Biochemist: How does an antibody grip a surface of beta strands and loops where small polar side chains and acids are mixed in with greasy ones? Our target is an autotransporter-associated beta strand repeat-containing protein from Enterobacterales, possibly a single domain of it.

The target sequence: QALGTSTLVTTGSVVDYAAGVDIANTIVIQSNTTQFQVLSGTATQTGQVQESGGARPLEKIGDGTLIVHQLSNSGTTTVSAGTLQ

The starting antibody Fv, numbered sequentially along each chain: VH: QVQLVQSGAEVKKPGSSVKVSCKASGGTFSDYAYSWVRQAPGQGLEWMGGIIPIYGKANYAQKFQGRVTITADESTSTAYMELSSLRSEDTAVYYCAREGYIIGGIIIYSFDESVIWGQGTTVTVSS VL: QSALTQPASVSASPGQSITISCTGTSSDIGRFYPVSWYQQHPGKAPKLLIFDVNQRSSGVSHRFSGSKSGNTASLTISGLQAEDEADYYCASYRGDRRYVFGTGTKVTVL

Modelled complex:
């Protein structure tokens, strides 16, 4: 598992951001069941979001806003609630 | 390696409360999220709620809102579940599970190989 | 809140294959929701068999496989053996930090 600025790999995960955080870790989507959640407020993913093992879909959930600097998955990105920038 | 050790069996009267402990050993308590799940005799598993100890956040299944309180004590690496106003249908085995991983300001919830379960605590509510 | 629906029991002879279904609403077990399957022998805590719909946990026999179509997940046990006699539960992790468990299926090996 990741420490500091290390790479985070999702394997059927909900990645839940606390309001006001700025996350520099690289995230590698390695499953088709990845959700990014911001329940309230705004969070920032400054680290890259990458994929492995094929085109990976991503769902944004929660009423808050996630700001993503570099979103590189090639599967469908679905925003089910709130805002993804 | 990492184990979750729960408190021993309890016999309680209707209307009373029970508090079950779940001590994490062999690992770092505050890097994880914990859940409580119960199983009544002959029935399926039922999620009660969970806690994120480092953030002090607890959330509860609607069925248990108002009767369950989930807390954590980082200094003793122990999570607690307290269920009040006990009824006979609360007779069950109560399990804790370590399920989420916390990194900085994010929580990664995965139901994968990293989930660890406690041994279970039998609570009997006799009327 | 809602439990995922599983058949109450399934039985078969050694060597046969069985499939256990797990069905719910899209808000409980929809497209992006990871699904896990647990095996539980009497008196023991649940043991993870399958996670993320179709990934076997370490040390789990290749006889166990998982799949999902629409709002229904399935666990298949091929080459049924006596030690497979147990209760089986699906679980879905909803994105609001809540679990939904299946009602459970008792597998009997004849």
């Amino acid at each position: 598992q990741a420490l500091g600025t290390s790479t985070l790999v999702t394997t059927g995960s909900v990645v839940d951001y606390a309001a006001g955080v700025d996350i520099a870790n690289t995230i590698v989507i390695q499953s088709n069941t990845t959700q990014f959640q911001v329940l309230s407020g705004t969070a920032t993913q400054t680290g890259q979001v990458q994929e492995s093992g094929g085109a990976r879909p991503l769902e944004k959930i929660g009423d808050g806003t996630l700001i993503v600097h570099q979103l590189s998955n090639s599967g469908t990105t679905t925003v089910s609630a709130g805002t993804l920038q | 390696q990492v184990q979750l050790v729960q408190s021993g069996a309890e016999v309680k009267k209707p209307g009373s409360s029970v508090k079950v402990s779940c001590k994490a050993s062999g690992g770092t308590f505050s890097d994880y999220a914990y859940s409580w799940v119960r199983q009544a005799p002959g029935q399926g598993l039922e999620w009660m709620g969970g806690i994120i100890p480092i953030y002090g956040k607890a959330n509860y299944a609607q069925k248990f809102q108002g009767r369950v309180t989930i807390t954590a004590d980082e200094s003793t690496s122990t999570a607690y579940m307290e269920l009040s106003s006990l009824r006979s249908e609360d007779t069950a085995v109560y399990y804790c599970a370590r399920e989420g991983y916390i990194i900085g300001g994010i929580i990664i919830y995965s139901f994968d190989e990293s989930v660890i379960w406690g041994q279970g605590t039998t609570v009997t509510v006799s009327s | 809140q809602s439990a995922l629906t599983q058949p109450a029991s399934v039985s078969a002879s050694p060597g046969q294959s069985i499939t256990i279904s797990c069905t719910g609403t899209s808000s409980d077990i929809g497209r992006f929701y990871p699904v896990s399957w647990y095996q539980q022998h009497p008196g023991k805590a649940p043991k993870l068999l399958i996670f993320d719909v179709n990934q076997r946990s370490s040390g789990v026999s290749h006889r166990f496989s998982g799949s999902k179509s629409g709002n229904t997940a399935s666990l298949t046990i091929s080459g049924l053996q006596a030690e497979d006699e147990a209760d089986y539960y699906c679980a879905s992790y909803r994105g609001d930090r809540r679990y939904v468990f299946g009602t459970g299926t008792k597998v009997t090996v004849l």

Structural biologist: Every structure and binding effect here is computed, and none is measured in a laboratory. At the start, heavy-chain CDR-H3 pairs backbone to backbone with target V14, D16 and A18, while the light-chain loops cover neighboring surface.

Biochemist: What happens with heavy-chain I107K and Y109F?

Structural biologist: Predicted binding is weaker. The lysine forms a salt bridge with target D16, but light-chain R97 loses its own, so the bridge may merely change hands. The phenylalanine keeps the backbone bond but loses the tyrosine's packing against target V14 and D16. Either change could be responsible.

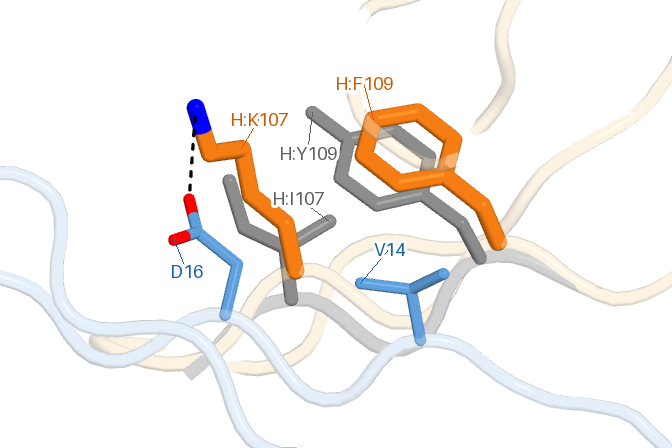
Heavy-chain I107K and Y109F beside target V14 and D16, with old side chains gray, new ones orange and target residues blue. Only one of the repeated predictions is pictured each time, with dashes for its possible hydrogen bonds; a bond that most other predictions lack is treated as absent in the text.

Biochemist: And heavy-chain F111Y?

Structural biologist: It is predicted to bind more weakly than the start. The phenylalanine only grazes target G12, and the tyrosine finds no lasting partner, so the contacts explain little.

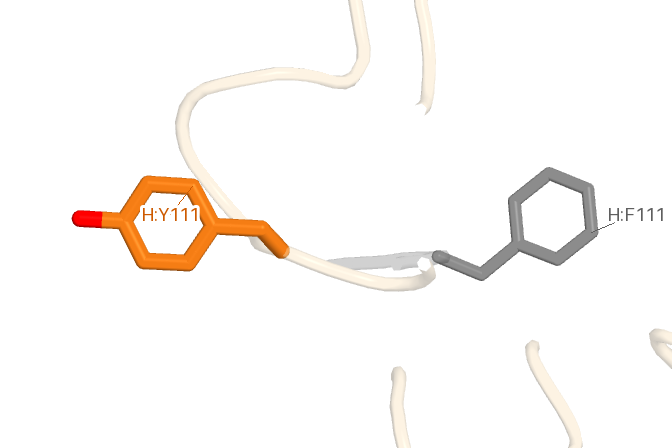
Heavy-chain F111Y, with the old binder overlaid on the new pose and no target residue near enough to draw.

Biochemist: What about heavy-chain F111P with D112Y?

Structural biologist: Binding is predicted to weaken. The original residues lightly brush target G12 and T11, respectively, and the altered antibody cannot be placed reliably, leaving no new contacts to interpret.

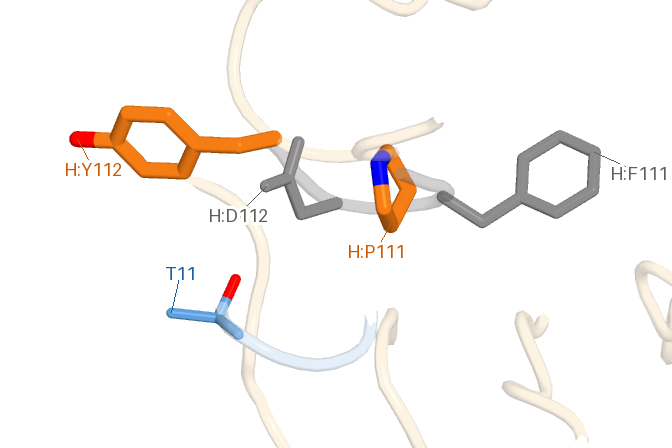
Heavy-chain F111P and D112Y with target T11.

Biochemist: How do heavy-chain I107V and light-chain D96N fare?

Structural biologist: This design is predicted to bind more tightly and becomes the best design so far, carrying both changes forward. Valine keeps the backbone bond to target D16, and asparagine, like aspartate, just reaches target Q37. Heavy-chain Y109 stops resting against target D16. Shedding a negative charge near an acidic surface might help, but neither change is isolated.

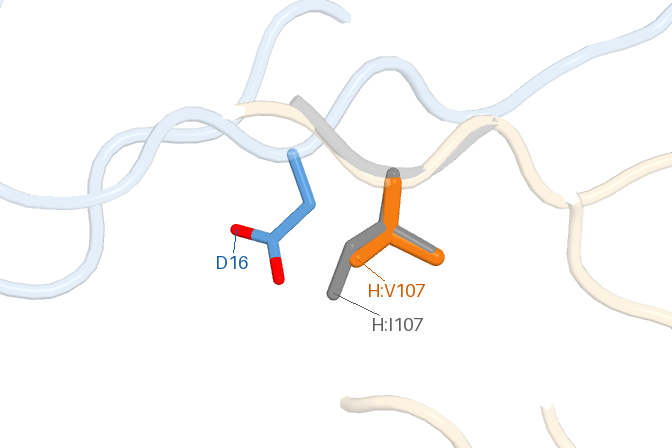
Heavy-chain I107V with target D16.

Biochemist: On that background, what do light-chain F32M and R97L do?

Structural biologist: They weaken predicted binding. Methionine retains the ring's contacts with target P57, L58 and E59 but trades Q35 and T78 for T33 and T34. Leucine gives up the arginine's salt bridge to target D16 and finds no steady replacement. Both differences may matter.

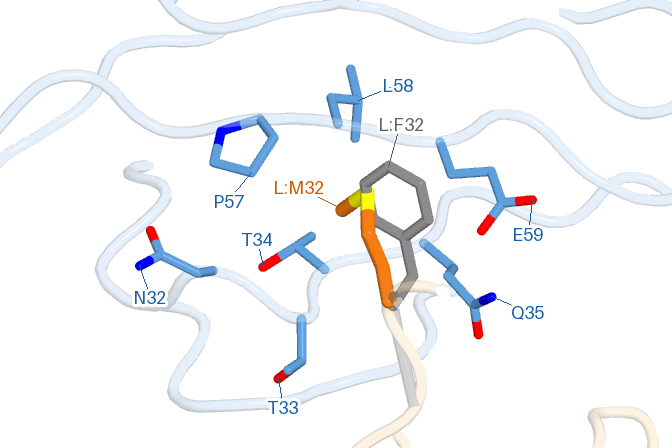
Light-chain F32M with target T33, T34, Q35, P57, L58 and E59.

Biochemist: What about heavy-chain D112G alone?

Structural biologist: Predicted binding is far weaker, although the aspartate only skims target T11 and glycine makes no stable contact. Some contacts appear elsewhere, but light-chain F32 leaves target T78, and light-chain P34 shifts from target G12 and T33 to V14. The aspartate may help shape the binding loops.

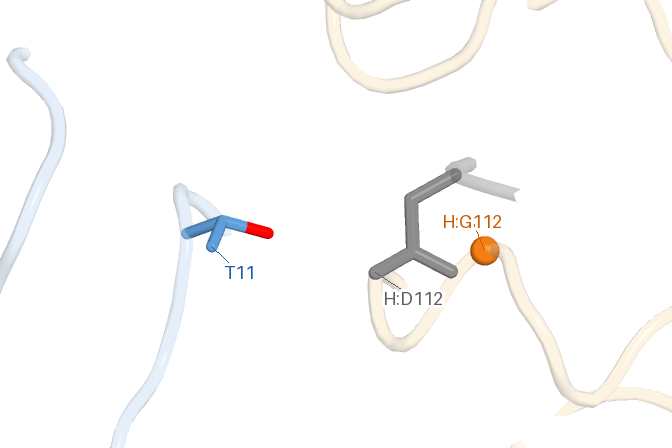
Heavy-chain D112G with target T11.

Biochemist: Suppose heavy-chain Y109F comes with light-chain D52E.

Structural biologist: That pair is predicted to bind more weakly. Phenylalanine preserves the backbone bond and packing with target V14. Glutamate stays against target T11 and G12 but loses the aspartate's hydrogen bonds to target S31 and T33. Its extra length may misplace the carboxylate, though I cannot separate the two changes.

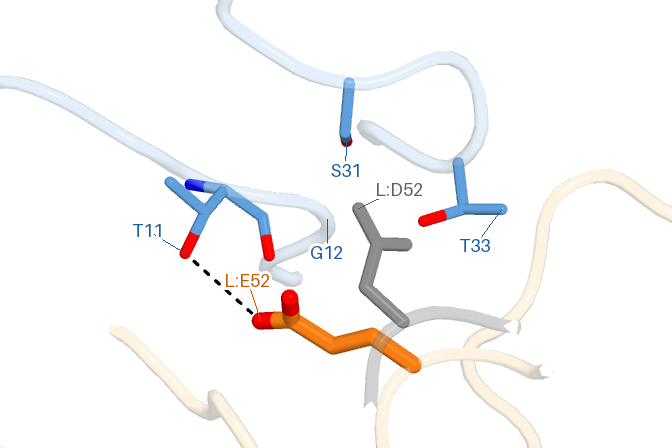
Light-chain D52E with target T11, G12, S31 and T33.

Biochemist: And heavy-chain S110G with light-chain F32Y?

Structural biologist: Much weaker binding is predicted. Glycine lacks the serine's hydrogen bond to target S13. The tyrosine keeps target P57, meets T33 and makes a backbone hydrogen bond with Q35, but abandons L58, E59 and T78. Its hydroxyl may fit poorly there, and the missing serine could contribute too.

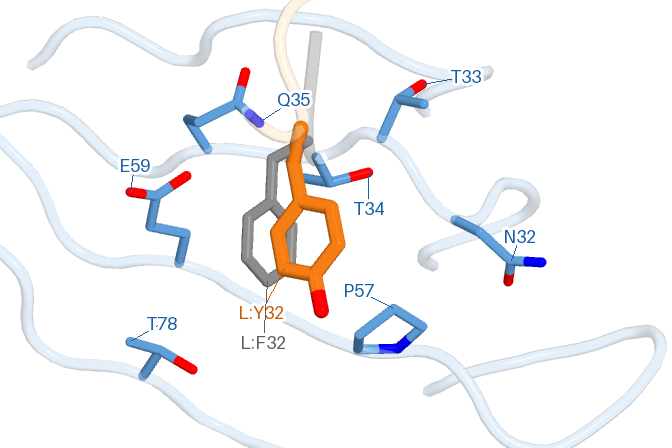
Light-chain F32Y with target T33, Q35, P57, E59 and T78.

Biochemist: What does heavy-chain Y55F do?

Structural biologist: It makes predicted binding weaker. A faint contact between this CDR-H2 position and target A18 disappears, while heavy-chain Y109 regains target D16. Neither clearly accounts for the result.

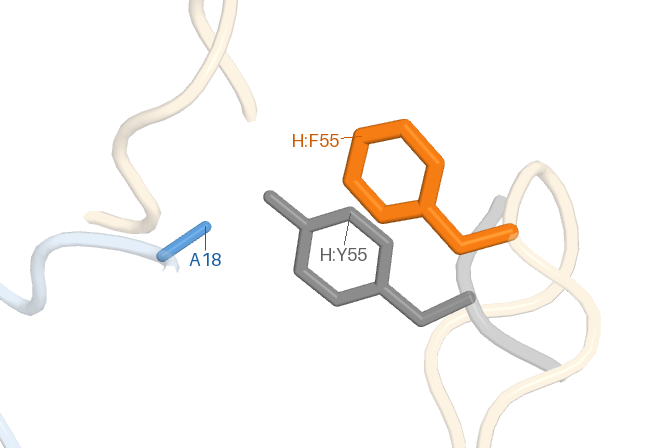
Heavy-chain Y55F with target A18.

Biochemist: How about heavy-chain Y109R with light-chain F32Y?

Structural biologist: The design is predicted to bind far more weakly. The original rings lie against target V14 and the patch around target P57, respectively. With both replaced, no dependable arrangement of the complex emerges, perhaps because two anchors are disturbed together.

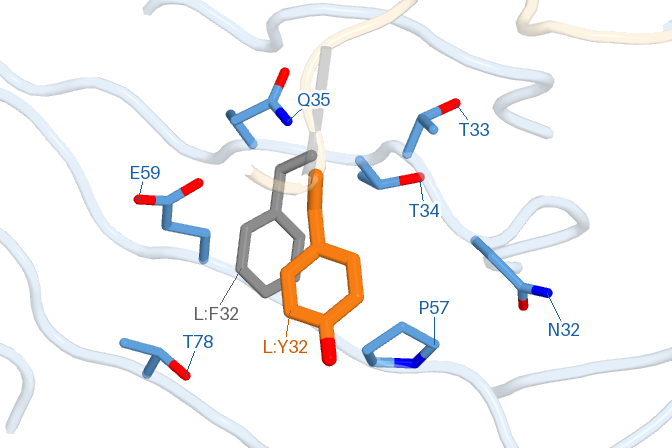
Light-chain F32Y with target residues including Q35, P57 and E59.

Biochemist: What comes of heavy-chain G105A and light-chain R31N?

Structural biologist: Predicted binding is weaker. Alanine keeps the backbone bond to target A18 and adds contact with V21. Asparagine retains the arginine's glancing contacts with target N32 and T33, but not P57 or T76. These small differences leave the cause unclear.

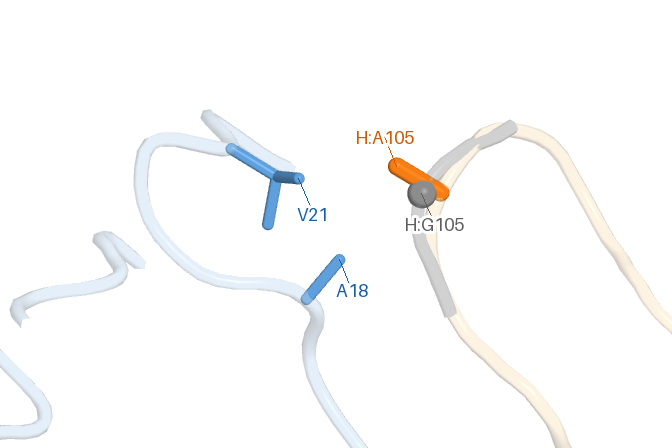
Heavy-chain G105A with target A18 and V21.

Biochemist: And heavy-chain Y55W with D112V?

Structural biologist: Together they are predicted to weaken binding. Tryptophan spreads over target D16, Y17 and A18, where tyrosine only grazes A18, and valine loses the aspartate's slight contact with target T11. New polar bonds form elsewhere, but light-chain F32 lets go of target L58, E59 and T78, which may outweigh the gains.

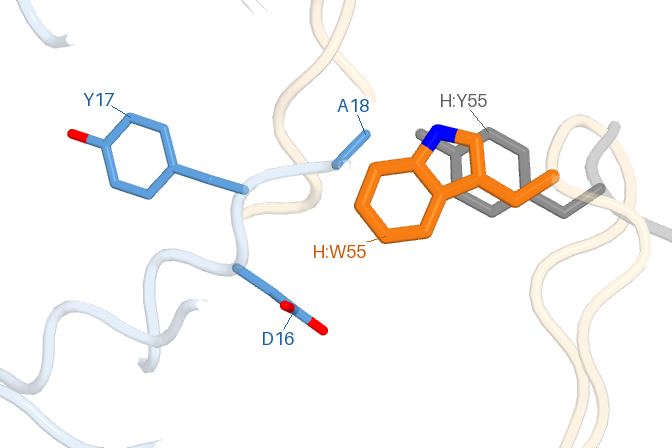
Heavy-chain Y55W with target D16, Y17 and A18.

Biochemist: What about light-chain F32S by itself?

Structural biologist: It is predicted to bind more weakly. The ring's packing across target Q35, P57, L58, E59 and T78 gives way to a backbone hydrogen bond with Q35. Light-chain R31 gains a salt bridge to target E59, but the new contacts apparently cannot replace a broad nonpolar face.

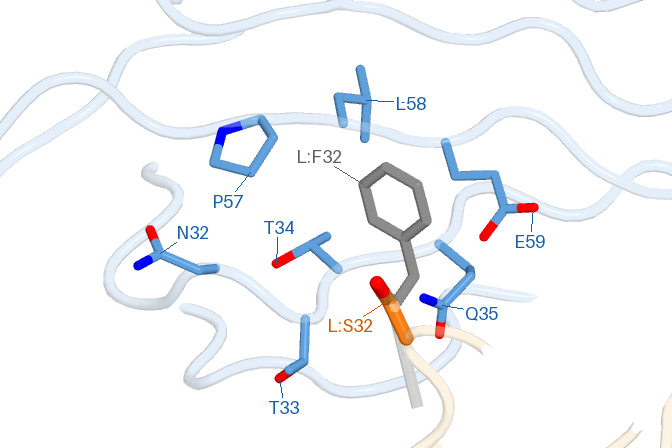
Light-chain F32S with target Q35, P57, L58 and E59.

Biochemist: And heavy-chain Y109I?

Structural biologist: Predicted binding is much weaker. The backbone bond to target V14 survives, but packing against that valine is lost, as is the hydrogen bond from light-chain D52 to target S31. A branched aliphatic side chain seems a poor substitute for tyrosine's flat ring.

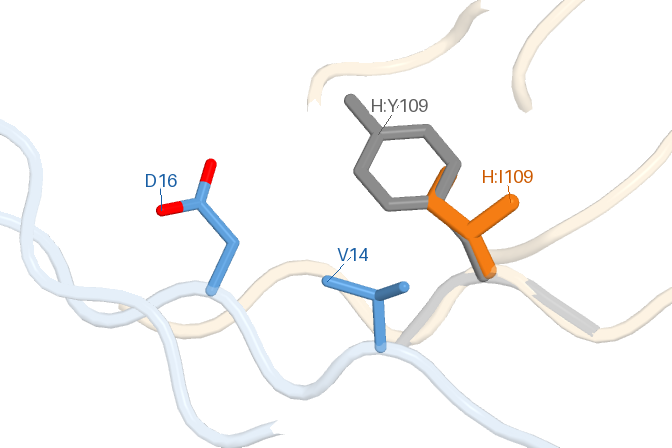
Heavy-chain Y109I with target V14 and D16.

Biochemist: How does light-chain G95H fare?

Structural biologist: Predicted binding is about the same, so the change is not kept. Glycine sits at the fringe of target Q35, Q37 and I61, and histidine brushes only Q37, which gains a hydrogen bond from light-chain Y93. There seems to be room here, with little for histidine to grip.

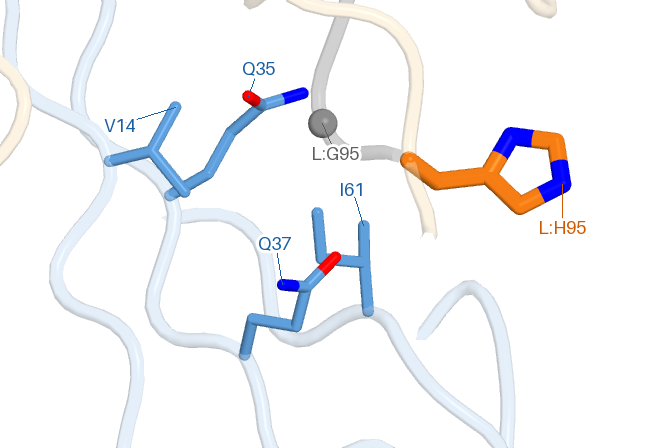
Light-chain G95H with target V14, Q35, Q37 and I61.

Biochemist: What about light-chain Y33I?

Structural biologist: Predicted binding is stronger, making this the best design so far. Tyrosine leans on target Q35, whereas isoleucine only skims T33 and Q35, and heavy-chain Y109 regains contact with target D16. The smaller side chain may let neighboring loops settle, since its own contacts do not explain the gain.

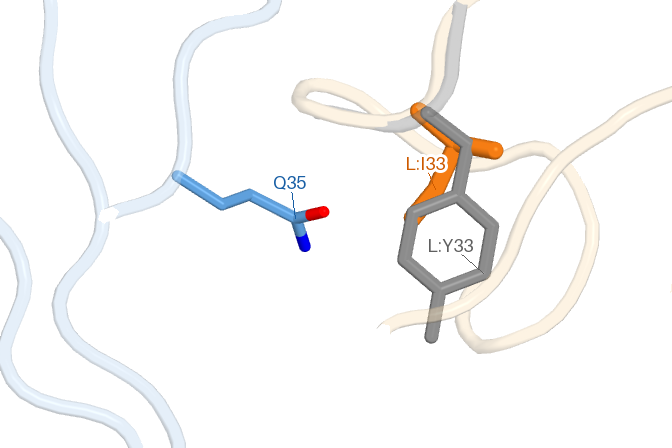
Light-chain Y33I with target Q35.

Biochemist: With that kept, what does light-chain P34L do?

Structural biologist: The design is predicted to bind more tightly, and the change stays. Proline contacts target G12 and T33, while leucine lies against G12 and S13. It may fit the start of that strand better, or free the loop from proline's constraint. The gain comes despite heavy-chain I108 losing target L8, heavy-chain D112 losing a hydrogen bond to target T11, and light-chain F32 losing target T78.

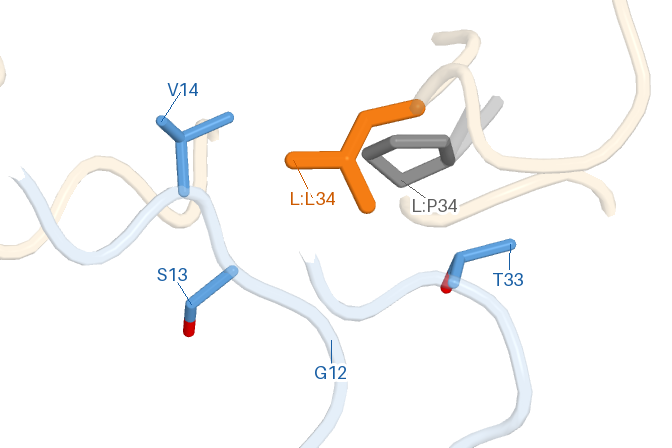
Light-chain P34L with target G12, S13, V14 and T33.

Biochemist: Which design is best overall?

Structural biologist: The one combining heavy-chain I107V with light-chain Y33I, P34L and D96N. It is predicted to bind far more tightly than the start, with a confidently modelled interface.

Its sequence: VH: QVQLVQSGAEVKKPGSSVKVSCKASGGTFSDYAYSWVRQAPGQGLEWMGGIIPIYGKANYAQKFQGRVTITADESTSTAYMELSSLRSEDTAVYYCAREGYIIGGIVIYSFDESVIWGQGTTVTVSS VL: QSALTQPASVSASPGQSITISCTGTSSDIGRFILVSWYQQHPGKAPKLLIFDVNQRSSGVSHRFSGSKSGNTASLTISGLQAEDEADYYCASYRGNRRYVFGTGTKVTVL

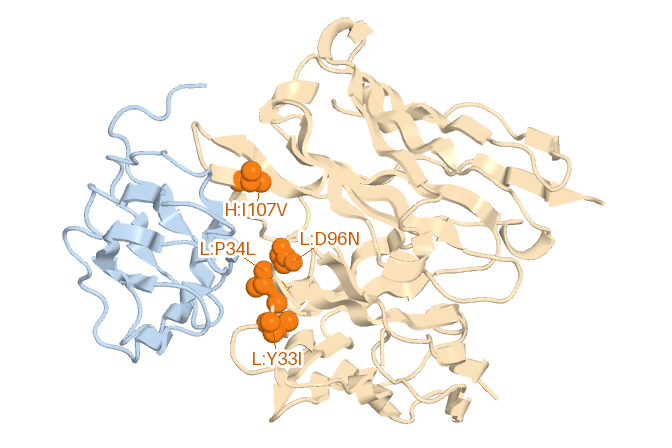
The whole final complex, with the target pale blue, the binder pale orange and side chains that differ from the start as orange spheres.

Biochemist: So what does this target want from a binder?

Structural biologist: The predictions favor backbone pairing from heavy-chain G105, V107 and Y109 to target A18, D16 and V14. Alongside it, heavy-chain I103 and I106 supply nonpolar packing, Y109 a ring over target V14, and S110 a hydrogen bond to target S13.

On the light-chain side, they favor phenylalanine at 32 against the patch around target P57, aliphatic residues at 33 and 34, and a short acid at 52 for target S31 and T33. Light-chain N96 meets target Q37 and L39, and light-chain R97 pairs with target D16. Support for heavy-chain 105, 107 and 110 and light-chain 52, 96 and 97 comes only from paired changes.

The predictions disfavor the replacements tried at light-chain F32 and heavy-chain Y109, and also at heavy-chain Y55, F111 and D112, despite their sparse contacts. Avoid assuming that a lightly touching residue is dispensable, or that added contacts mean stronger predicted binding.